# Designing a minibinder for FliW

The target is flagellar assembly factor FliW from a Syntrophomonadaceae bacterium.

Target sequence: MIIKTARFGELDVGEQDIVEFNPGLLGFEKLTRYILMDIAEIPDFKWLQSIDEPNLAFLLVDPFTIKKSYCVELSDDVVNKLEIKEPEQVLVYTIVTVPKSGFKNATTNLVGPLIINWLRKKGKQIIFERDSNSIRYPLISNDSRKLNYGG

Starting binder sequence: MIRVMNFPGRSELLRLVEEIKDAFERLDEEKREIVRELLSALRNRLYAIEENGDDEDIDEIFEEFLREIRKYL

The predicted pose of the binder on its target:
Amino acid sequence: MIIKTARFGELDVGEQDIVEFNPGLLGFEKLTRYILMDIAEIPDFKWLQSIDEPNLAFLLVDPFTIKKSYCVELSDDVVNKLEIKEPEQVLVYTIVTVPKSGFKNATTNLVGPLIINWLRKKGKQIIFERDSNSIRYPLISNDSRKLNYGG
Amino acid sequence: MIRVMNFPGRSELLRLVEEIKDAFERLDEEKREIVRELLSALRNRLYAIEENGDDEDIDEIFEEFLREIRKYL
């Protein structure tokens, strides 16, 4: 089907590519149909574009590339609702906020991850509170040393 | 409950899943279950590297499991 988007113009969307968030993301609970779009040559990032609202898209990042120690526990209720049978069915993304000062000050919401079963095309935003997680976790460290990534 | 966390080779495992998903969806249910179990075993083996501090070669682990998975694709 053809959809209109403010950011990407018209897109031809296969029905098999639609991910259902039921309910939708926090603050957008009535918007339940999304597509997950690759960004060329940047595999850690995706766009999550609403099917039904052309002006609504979320920039997502793989939080495990930002904070290696990141961990999410999925309750039995979430596992059942998303029909997750095995952990390898699970994609985890977090929403990126890019301020007008530019990408160098971008942050991601580690408290509100999106959980997607890629096989069943079902997603849910959950709230997962852990000590060091932040709603505004920086994507780019101001420190020139990479202490959290040392082996 | 399912706990999702990082482990050595996580990105490569997700790429493998993405590469095979079309073929996987065409399998009958019996073969899909076998491939699912192989993917789960691969994931568990990669977790063991992190948990045990092993120096296992991730590339060799992936080659071993790919050889087995390909038998069903």
């Amino acid at each position: 089907m053809i959809i209109k988007t403010a950011r990407f113009g018209e897109l031809d969307v296969g029905e098999q590519d639609i991910v259902e968030f039921n309910p939708g993301l926090l603050g957008f609970e009535k918007l339940t149909r999304y597509i997950l779009m690759d960004i060329a040559e940047i595999p850690d990032f995706k766009w999550l574009q609403s099917i039904d609202e052309p002006n609504l898209a979320f920039l997502l990042v793989d939080p495990f590339t930002i904070k290696k120690s990141y961990c999410v526990e999925l309750s039995d209720d979430v596992v059942n609702k998303l029909e997750i049978k095995e952990p390898e069915q699970v994609l985890v993304y977090t929403i990126v906020t890019v301020p007008k000062s530019g990408f160098k000050n971008a942050t991601t919401n580690l408290v509100g991850p999106l959980i997607i079963n890629w096989l069943r095309k079902k997603g849910k935003q959950i709230i997962f509170e852990r000590d060091s997680n932040s709603i505004r976790y920086p994507l780019i460290s101001n420190d020139s040393r990479k202490l959290n990534y040392g082996g | 409950m399912i706990r999702v966390m990082n482990f050595p080779g996580r990105s490569e495992l997700l790429r493998l899943v993405e590469e095979i998903k079309d073929a996987f969806e065409r399998l009958d249910e019996e073969k899909r279950e076998i491939v699912r179990e192989l993917l789960s075993a691969l994931r568990n083996r990669l977790y063991a590297i992190e948990e045990n501090g092993d120096d296992e070669d991730i590339d060799e682990i992936f080659e071993e499991f790919l050889r087995e998975i390909r038998k069903y694709l």

All structures and binding effects here are computed predictions, untested by experiment.

## 1. M1P/I2K/R10K/L14F

Do the binder mutations M1P/I2K/R10K/L14F cost us any binding? Yes, predicted binding weakens. In the starting design, M1, I2 and L14 rest against target E73, V79 and L91, respectively, while R10 forms a salt bridge with target D62. The variant has no reliable placement, so we cannot single out a cause, and we keep the starting design.

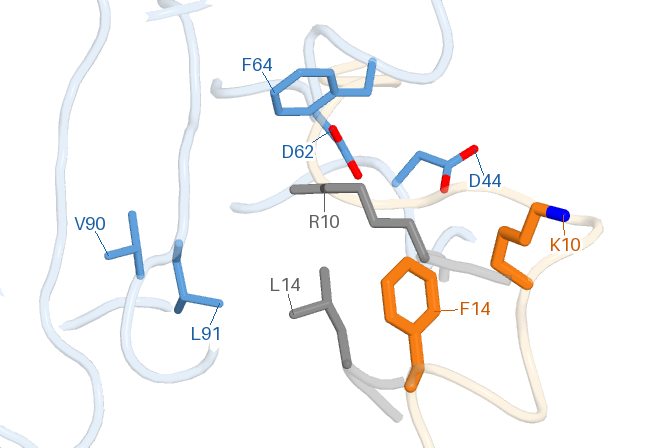
L14F and R10K overlaid on the earlier pose, with old side chains gray, new ones orange and target residues, including D62, F64 and L91, blue. These views use one predicted model apiece and draw its polar contacts as dashes; a bond that most other predictions lack is treated as absent in the text.

## 2. V4Q/R15Q/F24R/E25R

True or false: V4Q/R15Q/F24R/E25R strengthens binding? False; modeled binding gets weaker. Binder V4 sits among the target's hydrophobic F64, L74 and V92, and binder F24 meets target L119. Polar replacements plausibly suit these greasy surfaces poorly, though the new arrangement is too uncertain to confirm this.

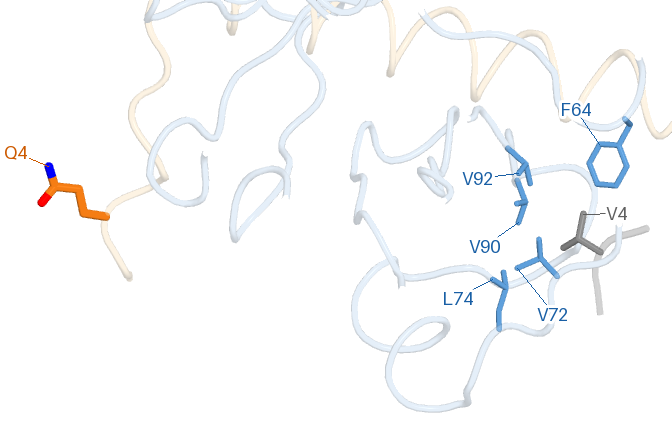
V4Q overlaid on the earlier pose, near target F64, L74 and V92.

## 3. M1N/L14W

Does the M1N/L14W variant bind more tightly than the best design so far? No, predicted binding is essentially unchanged. Binder N1 gives up methionine's packing against target E73 but adds a hydrogen bond to the backbone of target D76. Tryptophan meets target L91 just as leucine does. Neither mutation is kept.

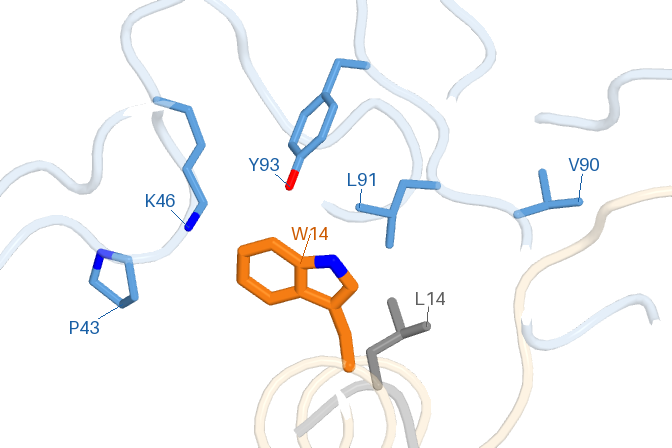
L14W near target P43, L91 and Y93.

## 4. V4L/E25F/L39Q

Would you expect V4L/E25F/L39Q to help the binder engage FliW? No, modeled engagement seems unaffected. Binder L4 keeps the backbone hydrogen bond to target V72 and the contact with L74, but trades target F64 and V92 for V90. Binder F25 settles against target L119, while Q39 stays peripheral. With no net gain, we retain the starting design.

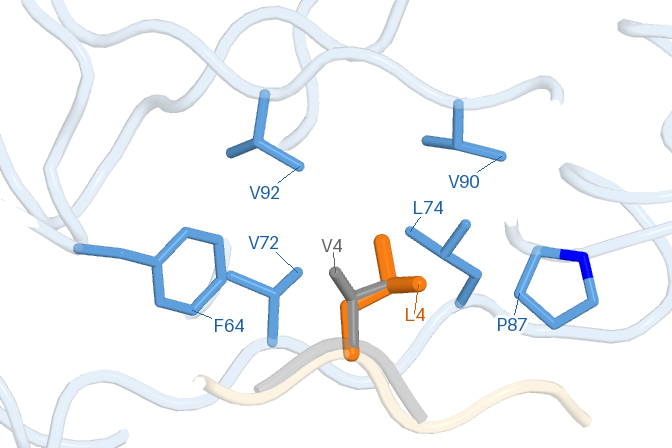
V4L among target F64, L74, V90 and V92.

## 5. M5I/L14R

What is the verdict on M5I/L14R? Detrimental, according to the prediction. Binder M5 lies against target C71, and binder L14 against target L91. Putting a charge beside that hydrophobic leucine may be costly, but without a dependable structure we cannot separate the two mutations.

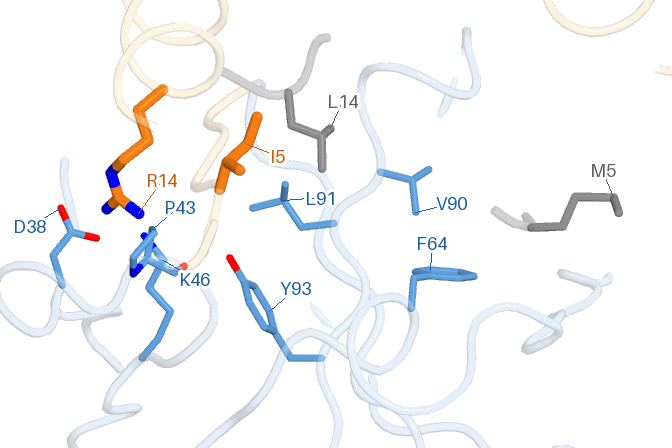
M5I and L14R overlaid on the earlier pose, near target F64, L91 and Y93.

## 6. R10K/F24L

Does R10K/F24L cost us anything? Yes, binding is predicted to weaken. Binder R10 ordinarily touches target D62 and F64, and binder F24 touches target L119. The replacements preserve charge and hydrophobicity, so shape may matter, although the variant cannot be placed with confidence.

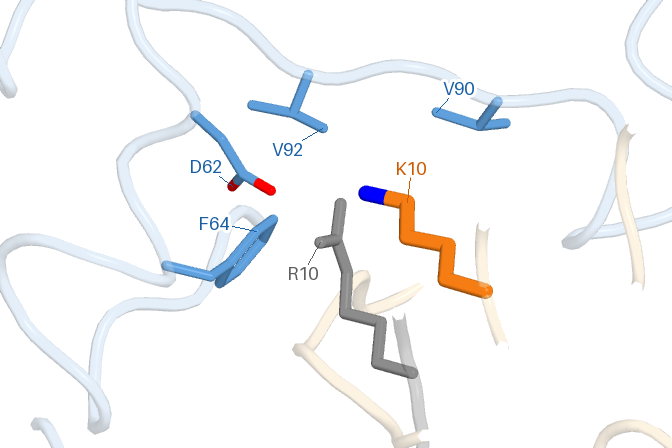
R10K near target D62, F64 and V90.

## 7. E18K

True or false: E18K strengthens binding? True, predicted binding improves. The glutamate, in the binder's first helix, has no lasting partner, whereas lysine lies against target W118. A long, positive side chain probably suits that aromatic ring better. Binder V17 meanwhile shifts from target W118 to E88. We carry E18K forward.

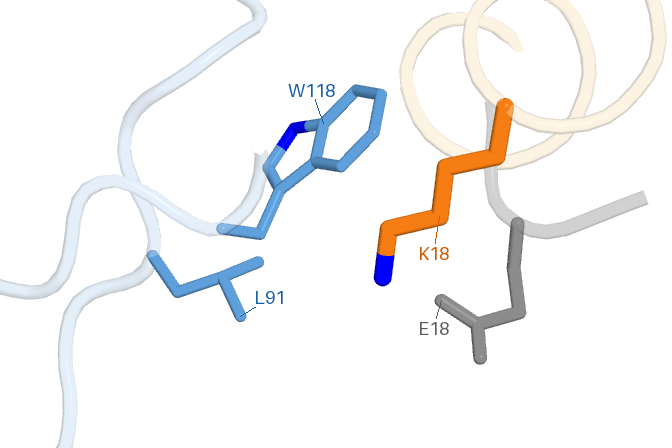
E18K beside target L91 and W118.

## 8. N6G

Does adding N6G make the best design so far bind more tightly? No, computed binding stays about the same. This binder loop position loses most of its contact with target F64. Elsewhere, binder R10 gains a hydrogen bond to the target's V90 backbone and binder V17 regains target W118, perhaps compensating. We leave N6 in place.

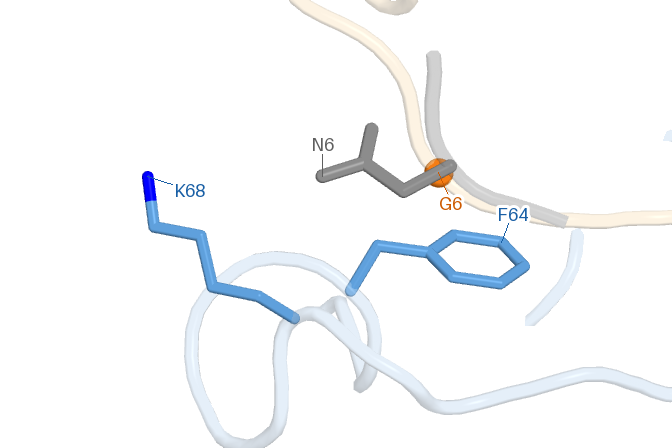
N6G near target F64 and K68.

## 9. M1G/K21H

Would you expect M1G/K21H to help engagement? Yes, it is predicted to help. Glycine loses the packing against target E73 but preserves the hydrogen bond to target D76, which needs only the binder's backbone. Histidine, like lysine, meets target W118 and L119, and binder M5 leaves target C71. These contacts do not explain the gain. Both mutations are kept.

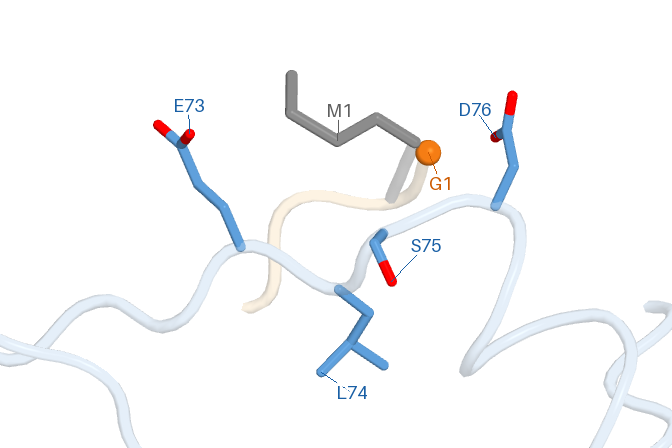
M1G alongside target E73 and D76.

## 10. R10K/V17I

What is the verdict on R10K/V17I? Strongly detrimental to predicted binding. Beforehand, binder R10 pairs with target D62 and leans on F64, while binder V17 touches target E88. No trustworthy arrangement emerges afterward, so the contacts cannot say why two conservative mutations cost so much.

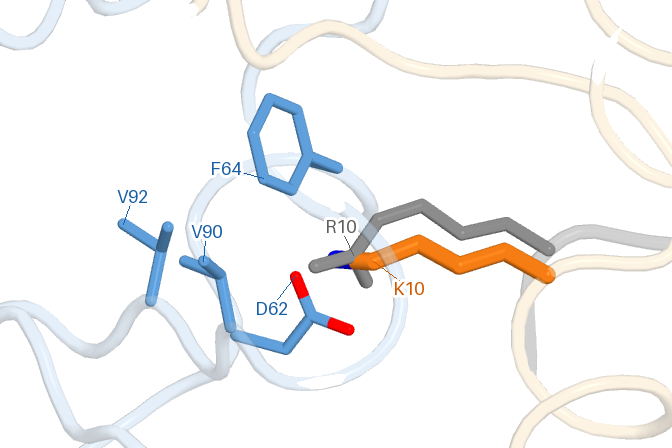
R10K with target D62, F64 and V92.

## 11. M5V/R10M

Do we lose any binding with M5V/R10M? Yes, the predicted loss is large. Valine picks up target C71, while methionine at position 10 keeps target F64 but cannot form a salt bridge with target D62. Losing arginine's charged, hydrogen-bonding tip is a plausible cause, though neither mutation is tested alone.

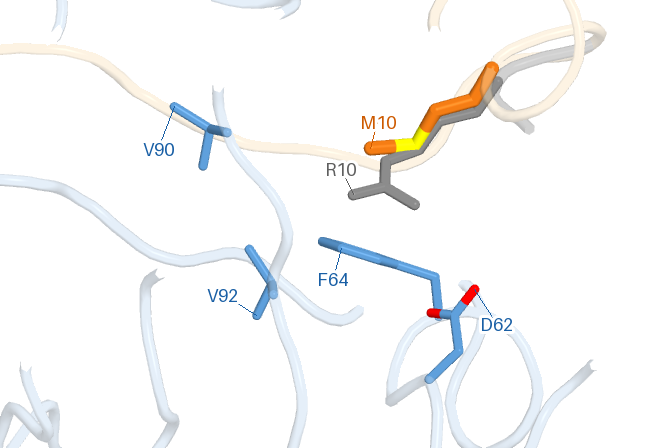
R10M near target D62 and F64.

## 12. H21N

True or false: H21N strengthens binding? False; modeled binding is essentially unchanged. The smaller asparagine still reaches target W118 but loses L119, suggesting that this position has some latitude. The best design so far keeps its histidine.

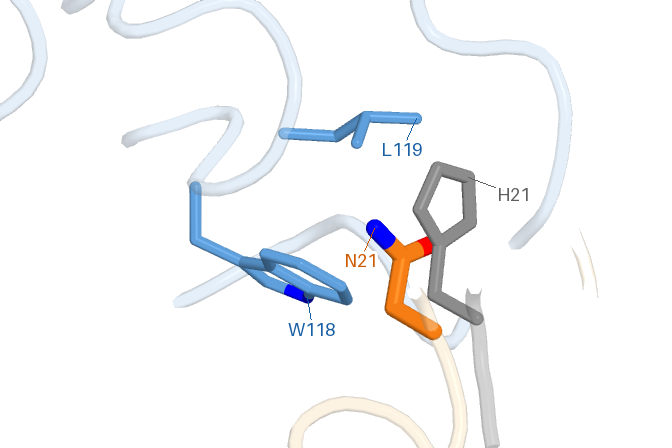
H21N beside target W118 and L119.

## 13. M5A/R10K/L13M/V17W

Does M5A/R10K/L13M/V17W bind more tightly than the best design so far? No; predicted binding is weaker. Yet binder K10 retains target D62 and F64, binder M13 retains target E88, and A5 remains marginal. The bulky binder W17 even adds target E86 and W118. The contacts leave the loss unexplained: touching more residues need not mean fitting better.

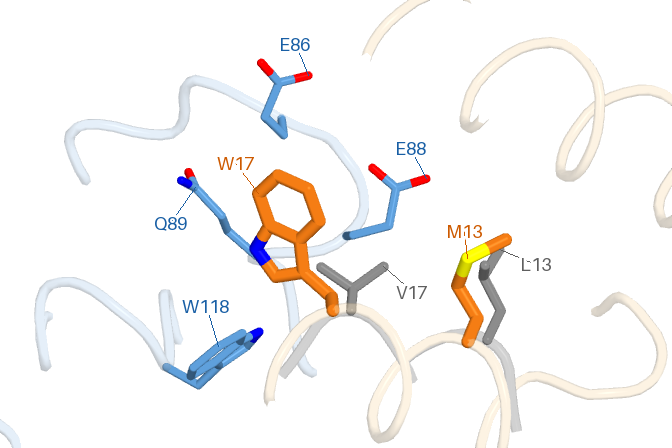
V17W and L13M near target E86, E88 and W118.

## 14. L14E

Would you expect L14E to help engagement? No, it is predicted to hinder it severely. In the best design so far, binder L14 rests against target E88; glutamate loses that contact and only grazes target V90 and L91. A negative charge probably fares badly between an acidic residue and a hydrophobic patch.

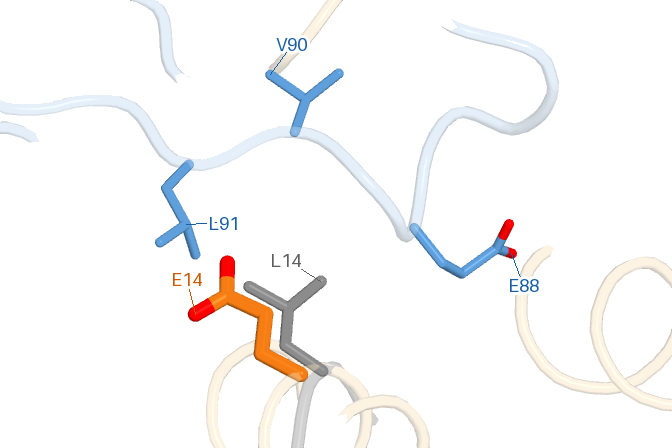
L14E near target E88, V90 and L91.

## 15. L14I

What is the verdict on L14I? Beneficial for predicted binding. Isoleucine settles against target L91 instead of E88, so its branched shape may fit the hydrophobic patch better. Binder R10 also exchanges its salt bridge with target D62 for a hydrogen bond to the target's V90 backbone, suggesting that the bridge itself is dispensable. We carry L14I forward.

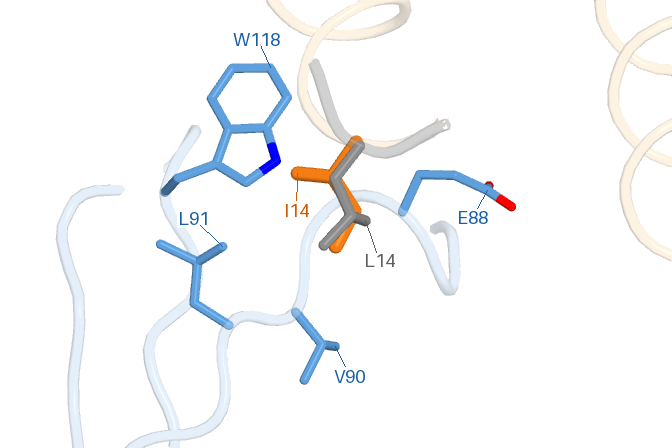
L14I near target E88, L91 and W118.

## 16. I2M/N6G/S11K

Does I2M/N6G/S11K cost us anything? No, it gains predicted binding. Binder M2 keeps the backbone pairing with target L74, while its flexible side chain reaches target I84 and P87 in place of V79. Binder K11 forms salt bridges with target D44 and D62, where serine only brushes D62. Glycine again loosens contact with target F64. Since N6G alone is neutral in design 8, the other two are likelier contributors, but all three go forward together.

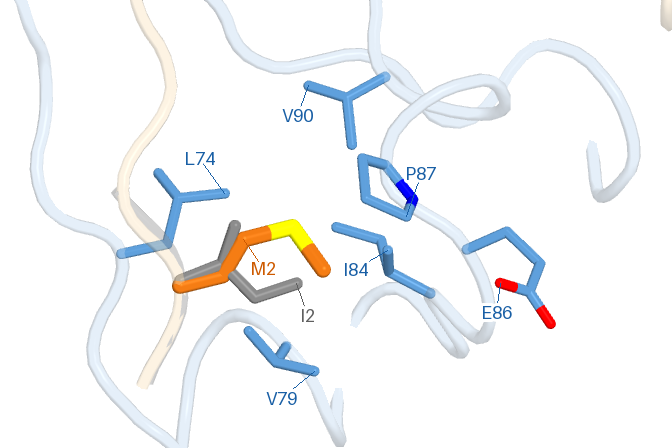
I2M among target L74, V79, I84 and P87.

## 17. V4I/F7Y/E12Q/E50F

True or false: V4I/F7Y/E12Q/E50F strengthens binding? True, computed binding improves. Binder I4 keeps valine's contacts and adds target P87 and V92, plausibly filling the hydrophobic pocket more fully. Binder Y7 and F50 only skim target E88 and K68, respectively, and Q12 has no stable partner. Binder M2 and R36 also gain packing against target E86. We keep all four mutations without knowing each one's share.

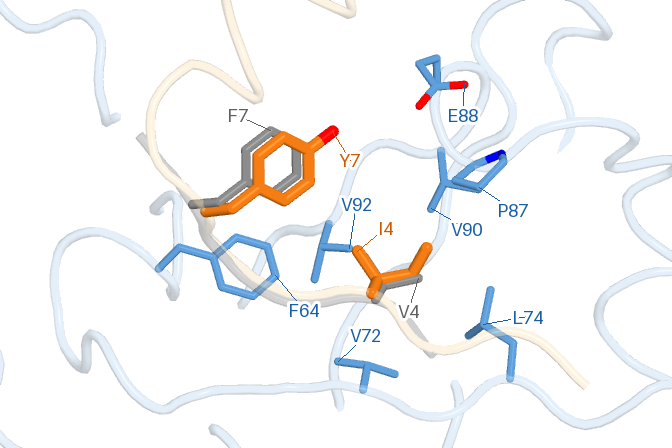
V4I and F7Y near target F64, P87, E88 and V92.

## 18. R36K

Does the R36K variant bind more tightly than the best design so far? No, predicted binding is about the same. Arginine, in the binder's second helix, lies against target E86 and forms a salt bridge with it, while lysine hardly reaches it. That pairing therefore seems to contribute little. R36 stays.

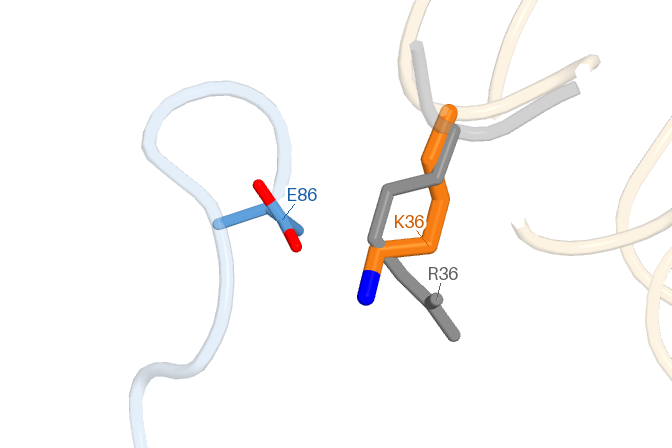
R36K beside target E86.

## What the predictions favor

Design 17 is the best overall and is predicted to bind far better than the start. It carries M1G/I2M/V4I/N6G/F7Y/S11K/E12Q/L14I/E18K/K21H/E50F.

Final binder sequence: GMRIMGYPGRKQLIRLVKEIHDAFERLDEEKREIVRELLSALRNRLYAIFENGDDEDIDEIFEEFLREIRKYL

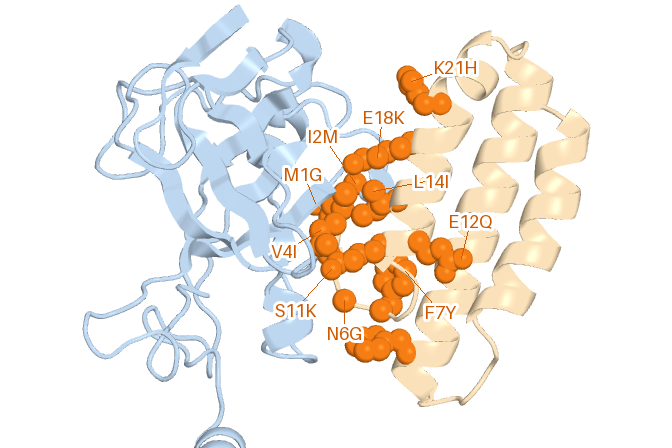
The final complex, with the target pale blue, the binder pale orange and side chains that differ from the start as orange spheres.

The predictions favor a short binder strand whose backbone pairs with target V72 and L74, with hydrophobic side chains at positions 2 and 4. Methionine at 2 reaches target I84 and P87, and isoleucine at 4 occupies the pocket around target F64, V90 and V92.

Along the binder's first helix, they favor isoleucine at 14 against target L91 and lysine at 18 against target W118, each supported by a single mutation. Lysine at 11 appears to suit target D44 and D62. Arginine at 10 is worth keeping, since every design replacing it fares worse, although always with other mutations present. Binder positions 6, 21 and 36 appear more forgiving.

Above all, the predictions argue against an acidic residue at binder position 14. Less certainly, they discourage arginine there, a polar side chain at 4, and treating lysine as interchangeable with arginine at 10.